The target is an endonuclease domain-containing protein from Thiothrix.

Target sequence: MHRDLARNLRKNMTTPEQQLWATLRKRQLDGYRFRRQTPLGRYIADFVCLEARLVIELDGNHHHNQQGYDHERNHWMQQQNFRVLRFWNYEIQRHPETIIQQIRQALHHQS

Starting antibody Fv, numbered sequentially along each chain: VH: QVQLVQSGAEVKKPGASVKVSCKASGYTFTLHPLHWVRQAPGQGLEWMGTIIAYNGKANYAQKFQGRVSMTRDTSTSTVYMELSSLRYEDTAVYYCARLPLGISYTNVNDPDYRQSYWGQGTLVTVSS VL: QSVLTQPASVSGSPGQSITISCTGTSSDIDAGEPVSWYQQHPGKAPKLMIYEVSKRPSGVSSRFSGSKSGNTASLTISGLQAEDEADYYCFSPGKGDTDVFGGGTKLTVL

A model of the two together, with the target as the first chain:
């Protein structure tokens, strides 16, 4: 039951996720490889480039944004040397070219 | 130290066009869209449109479709708004603005995404 | 085109809390749309007070809070002070890759 539900959720991306994936897949963005719905420890990253250690997360509007969960998640990600770039879903739909440039800059200006 | 500096006040006759400039500094110009917002005397804020600095694509409020053109020059980090077929009611202060993006980045506590930056405004007066 | 409706004016006494509403249709303000609030004093450019419904930018007093329920966003100012007297505008995505300001609310501190 839970495995089938989790697998089905991984197969059924939202429209903003589909739009972003269409741009990231197949090394289209400056040769970097992205993976989607990728387990990282106990968390699942929406998108990750392991080479650049960059996680990309899409936030849904009005989803409960639990500060404690986000703090624990970000802390764990930092301990693993990941950077997290998070976008509101609306931004992908409204300003896709701007969002792609933000991702490109994060990929090229690794700290 | 983000700055948006606009061109000076203009007086135009009905039927003419006006082109207002907005020079950006203190940030990477191509990473942020810029908005144009006007305010007629004693009236509220009116969104006119947004230009994507990276590629020059613009979206306009329906009211201004066909009369407004927004462009940019990446080499000078400048955006332009041109309003044609001017009418008496186009008398207003015209602002360029960089408004917040719904972005968060854990390695950089960058308040830049979570602020608004406004030009000083450009008064355009339409009179005969 | 999209319309965000605000009361034309609200007033309060120093130390009180006031709330300014911003109402759209379900297609203009819904669960998925960010809402921002701007303060404008006479002769000055607007200042961002709230973004993404309820978040405050750096330098904005915690007396300002935002919320959204259904098709209505709200700006609440607690501990009202004379300096809060200004015009307040909500701002939200509209239809067709457009954006929209509310009509504005003049806040008077009595």

None of these binders has been made or tested, and all structures and binding effects are predictions.

## Heavy-chain I103A and Y113F

Combining heavy-chain I103A and Y113F gives a poorer predicted binder. In the incumbent, the best design so far, Ile103 of CDR-H3 packs against target Phe87, Ile99 and Gln102, while Tyr113 hydrogen-bonds to that glutamine. Alanine reaches only Phe87, and phenylalanine, lacking the hydroxyl, makes no lasting contact. The backbone hydrogen bond from heavy-chain Gly102 to target Trp88 also disappears. Either mutation could be responsible.

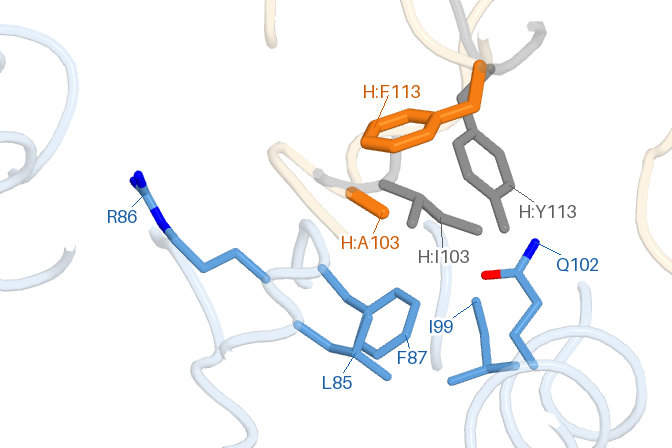
Heavy-chain I103A and Y113F near target Phe87, Ile99 and Gln102, with old side chains gray, new ones orange and target residues blue. These views use one predicted model apiece and draw its polar contacts as dashes; only those that persist from model to model count as bonds in the text.

## Heavy-chain S104L and light-chain P93H

Heavy-chain S104L with light-chain P93H leaves predicted binding about the same. Leu104 keeps serine's backbone hydrogen bond to target Arg86 and adds packing against it. His93, in CDR-L3, touches target Tyr90 as proline did and also reaches Arg94. Extra contacts need not bring a gain, and the incumbent stays.

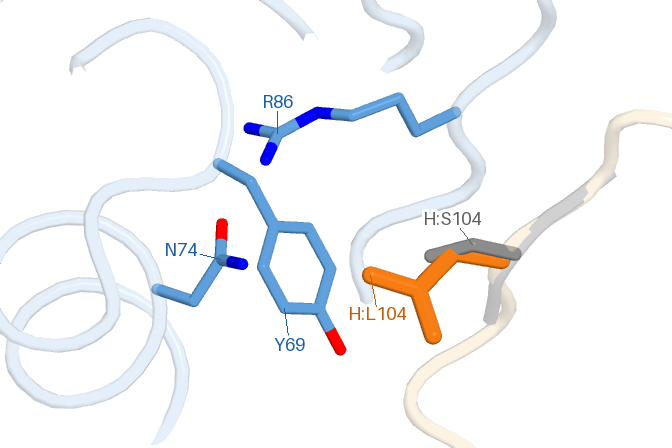
Heavy-chain S104L beside target Tyr69, Asn74 and Arg86.

## Heavy-chain T106V

Heavy-chain T106V is computed to be roughly neutral. Valine preserves the backbone pairing with target Val84, gives up threonine's side-chain hydrogen bond to it, and packs against target Asn74, Val84 and Arg86. Nearby, heavy-chain Asn107 gains contacts while Tyr105 loses some, so the changes may offset one another.

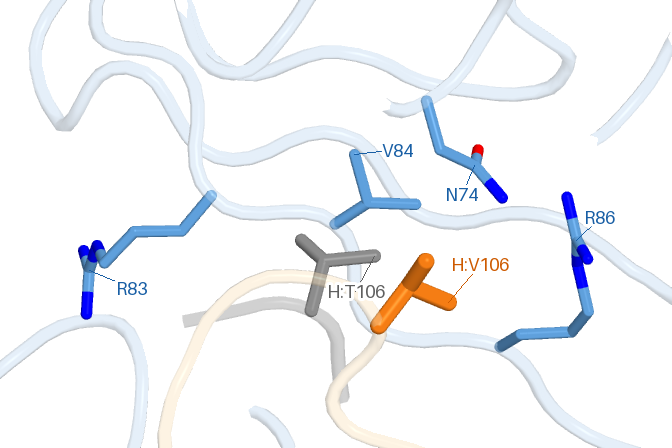
Heavy-chain T106V with target Asn74, Arg83, Val84 and Arg86.

## Heavy-chain K57D and light-chain D99S

The variant carrying heavy-chain K57D and light-chain D99S is expected to be a much weaker binder. Both original residues form salt bridges: Lys57 in CDR-H2 with target Glu97, and Asp99 in CDR-L3 with target Arg94. The variant cannot be placed reliably on the target. Putting an acid near Glu97 and removing Arg94's charged partner are both plausible causes.

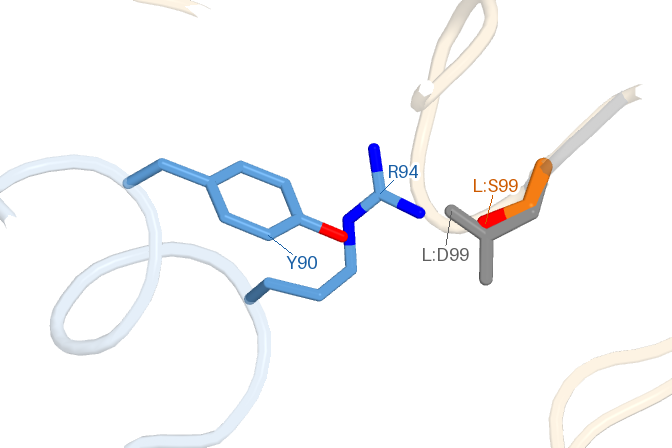
Light-chain D99S near target Tyr90 and Arg94, overlaid on the earlier design's pose.

## Heavy-chain P33W and I52N

Together, heavy-chain P33W and I52N are computed to be strongly unfavorable. Pro33 in CDR-H1 only grazes target His95 and Thr98, and Ile52 in CDR-H2 sits lightly against target Glu97 and Thr98. No dependable binding mode emerges for the variant. Tryptophan may be too bulky, or asparagine too polar to replace isoleucine, but the pair cannot tell us which.

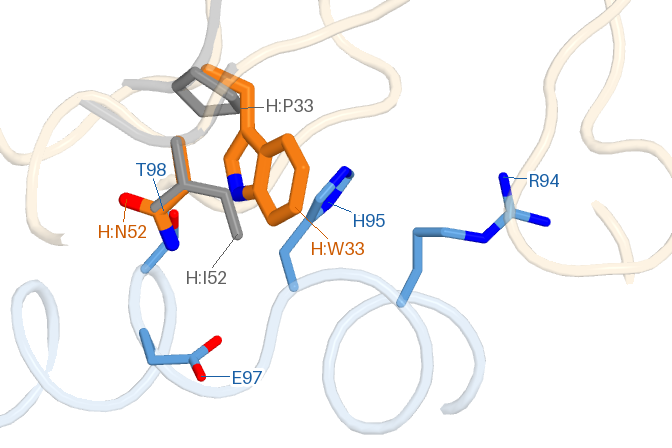
Heavy-chain P33W and I52N by target Arg94, His95, Glu97 and Thr98, superposed on the earlier design's pose.

## Heavy-chain Y105H

With heavy-chain Y105H, expected binding hardly changes. Histidine still packs on target Leu85 and Ala106, but loses tyrosine's hydrogen bond to Arg83 and its contact with Val84. Those lost interactions appear to contribute little.

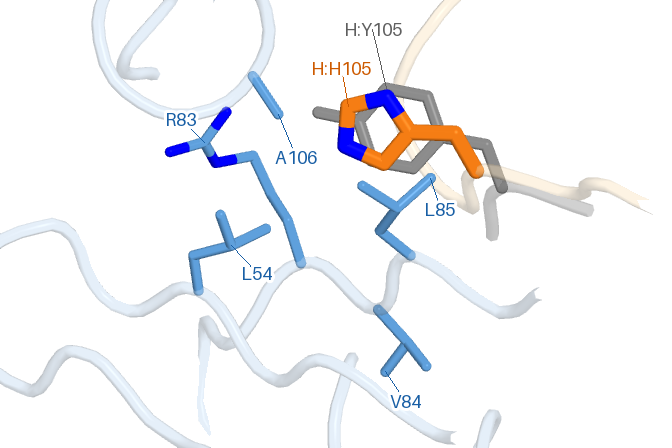
Heavy-chain Y105H among target Arg83, Val84, Leu85 and Ala106.

## Heavy-chain S104Y

Heavy-chain S104Y yields neither a better nor a poorer predicted binder. Tyrosine retains the backbone bond to target Arg86, packs against that residue and hydrogen-bonds to target Asp59. As with leucine, the larger side chain fits without apparent benefit, suggesting that the backbone matters most here.

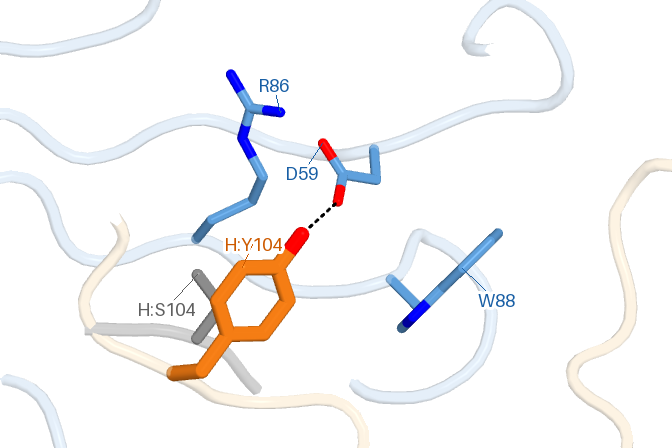
Heavy-chain S104Y with target Asp59, Arg86 and Trp88.

## Heavy-chain S104P

Heavy-chain S104P makes a far poorer predicted binder. Serine, leucine and tyrosine all pair with the backbone of target Arg86, whereas the proline variant has no trustworthy pose. Proline lacks an amide hydrogen and restricts backbone geometry, so it probably disrupts the pairing of CDR-H3 with this target strand.

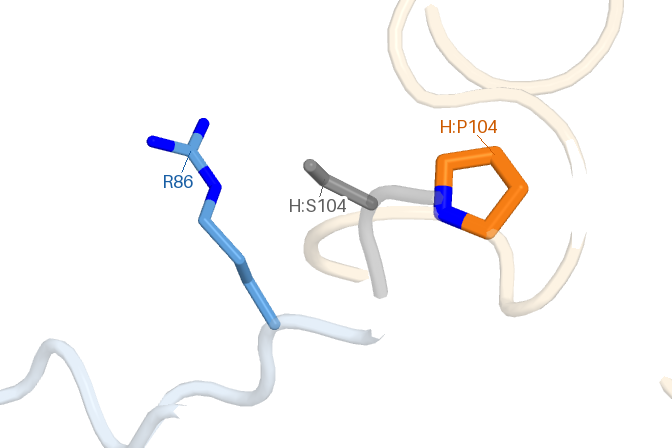
Heavy-chain S104P next to target Arg86.

## Heavy-chain L101Y and light-chain V53I

A weaker binder is expected from heavy-chain L101Y plus light-chain V53I. Leu101 in CDR-H3 rests against target Glu91, while Val53 in CDR-L2 has no persistent target contact. The variant's placement is uncertain, so contacts cannot explain the loss. Crowding by tyrosine is possible, as is an indirect effect of isoleucine.

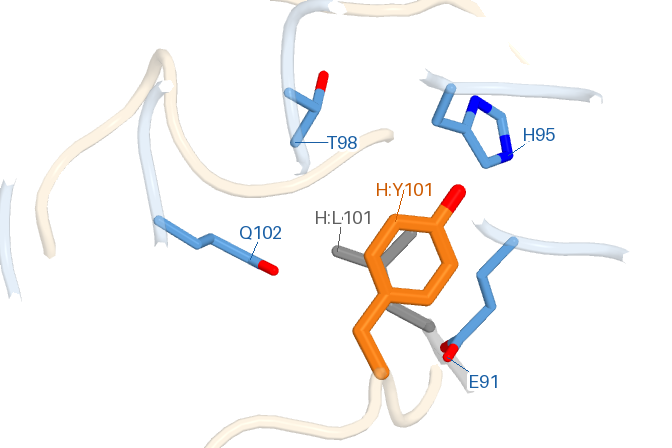
Heavy-chain L101Y near target Glu91, His95, Thr98 and Gln102.

## Heavy-chain T106I

Heavy-chain T106I has little effect on predicted binding. Like valine, isoleucine keeps the backbone bond to target Val84 and trades the hydroxyl's hydrogen bond for packing, here on target Asn74 and Val84. The hydroxyl seems dispensable.

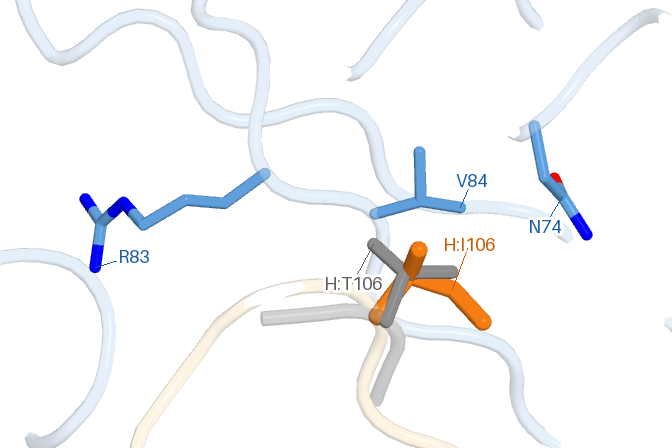
Heavy-chain T106I beside target Asn74, Arg83 and Val84.

## Heavy-chain Y54W

For heavy-chain Y54W, the computed effect is close to neutral. Tyr54 in CDR-H2 packs on target Gln101 and hydrogen-bonds to it. Tryptophan keeps only the packing, which suggests that the hydrogen bond is worth little.

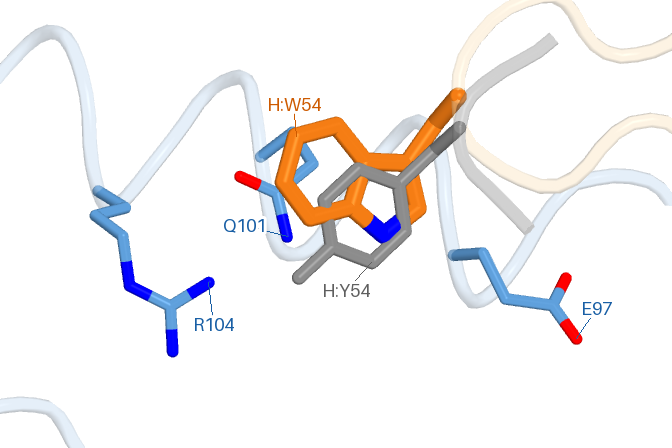
Heavy-chain Y54W near target Glu97, Gln101 and Arg104.

## Heavy-chain G102R

Heavy-chain G102R is computed to be highly unfavorable. Gly102 uses its backbone to hydrogen-bond with target Trp88 and Glu91, and with arginine no reliable complex is modelled. This close approach probably requires glycine's small size or flexibility, even with an acidic residue nearby to attract arginine.

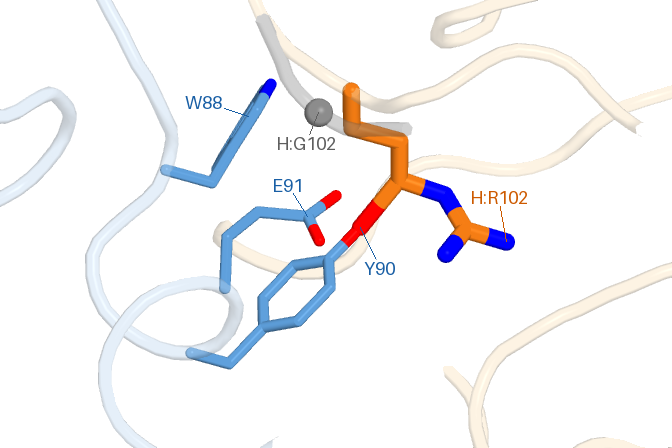
Heavy-chain G102R with target Trp88, Tyr90 and Glu91.

## Heavy-chain L31G and I103D

Pairing heavy-chain L31G with I103D is expected to give a far weaker binder. Leu31 in CDR-H1 lies against target Gln101, Gln102 and Gln105, and Ile103 covers the patch around target Phe87 and Ile99. The variant finds no convincing pose. Glycine removes a packing side chain and aspartate brings charge to a nonpolar patch, and either could be costly.

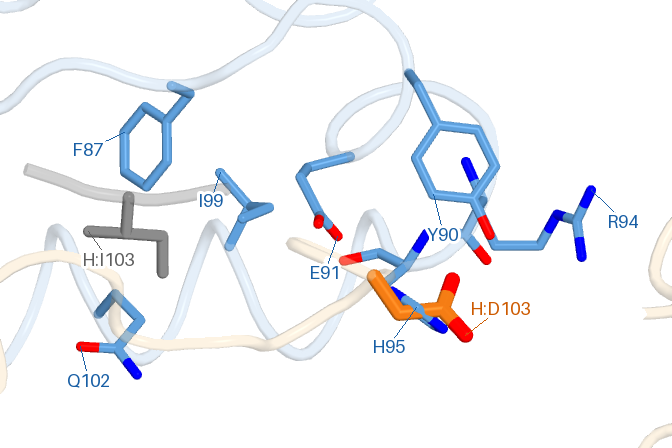
Heavy-chain I103D near target Phe87, Ile99 and Gln102, laid onto the earlier design's pose.

## Heavy-chain P33Y and N109P

Heavy-chain P33Y with N109P produces a better predicted binder. Where Pro33 only brushed the target, tyrosine packs against Glu91, His95 and Thr98 and hydrogen-bonds to Glu91. Position 109 in CDR-H3 makes no stable contact before or after.

Tyr33 is the more visible explanation, although proline could help by stiffening the loop. The earlier tryptophan at 33 came with I52N, so that result does not show that the site excludes aromatic rings. Both mutations are carried into the new incumbent.

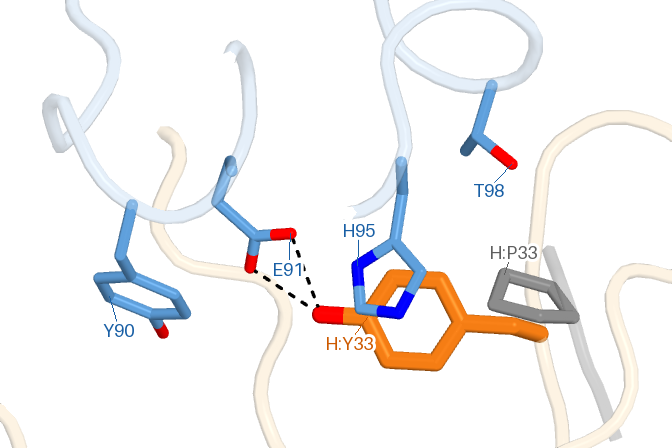
Heavy-chain P33Y with target Tyr90, Glu91, His95 and Thr98.

## Heavy-chain Y54A

Added to this incumbent, heavy-chain Y54A is computed to be favorable. Tyr54 now only packs on target Gln101, and alanine touches target Glu97 instead. The contacts do not clearly explain the gain. Tyrosine and tryptophan performed alike earlier, so removing a large ring may let CDR-H2 settle more comfortably. The mutation is kept.

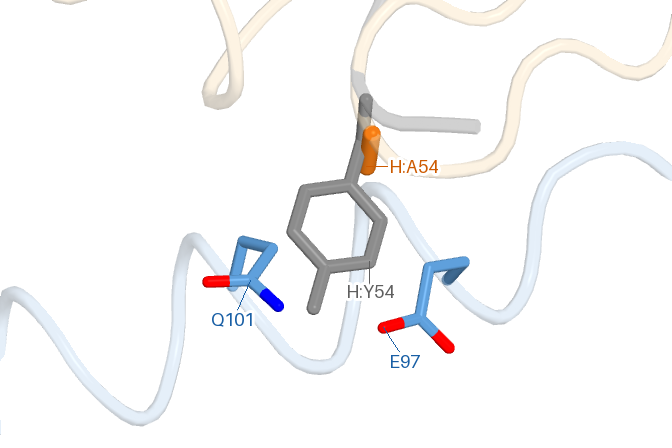
Heavy-chain Y54A near target Glu97 and Gln101.

## The resulting design

The best design carries heavy-chain P33Y, Y54A and N109P. It is expected to be a much stronger binder than the starting antibody, though confidence in its modelled interface is only moderate.

Final sequence: VH: QVQLVQSGAEVKKPGASVKVSCKASGYTFTLHYLHWVRQAPGQGLEWMGTIIAANGKANYAQKFQGRVSMTRDTSTSTVYMELSSLRYEDTAVYYCARLPLGISYTNVPDPDYRQSYWGQGTLVTVSS VL: QSVLTQPASVSGSPGQSITISCTGTSSDIDAGEPVSWYQQHPGKAPKLMIYEVSKRPSGVSSRFSGSKSGNTASLTISGLQAEDEADYYCFSPGKGDTDVFGGGTKLTVL

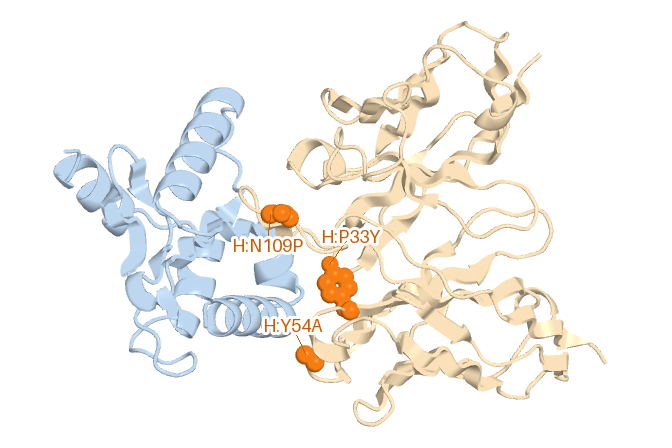
The final complex, with the target pale blue, the binder pale orange and the side chains changed from the start as orange spheres.

## What the predictions favor

The predictions favor a CDR-H3 whose backbone pairs with the target strand, through heavy-chain positions 102, 104 and 106 against target Trp88, Arg86 and Val84. Keep glycine at 102 and avoid proline at 104. Otherwise this stretch is fairly tolerant: serine, leucine or tyrosine fits at 104, tyrosine or histidine at 105, and threonine, valine or isoleucine at 106.

On the target's helices, the models favor a small residue at heavy-chain 54 and, alongside Pro109, a tyrosine at 33 reaching target Glu91 and His95. They also support keeping nonpolar heavy-chain Leu31, Ile52 and Ile103, the hydroxyl of heavy-chain Tyr113 at target Gln102, and light-chain Asp99 opposite target Arg94, although each was changed only as part of a pair. With the same caution, avoid acids facing target Glu97 or the Phe87 and Ile99 patch.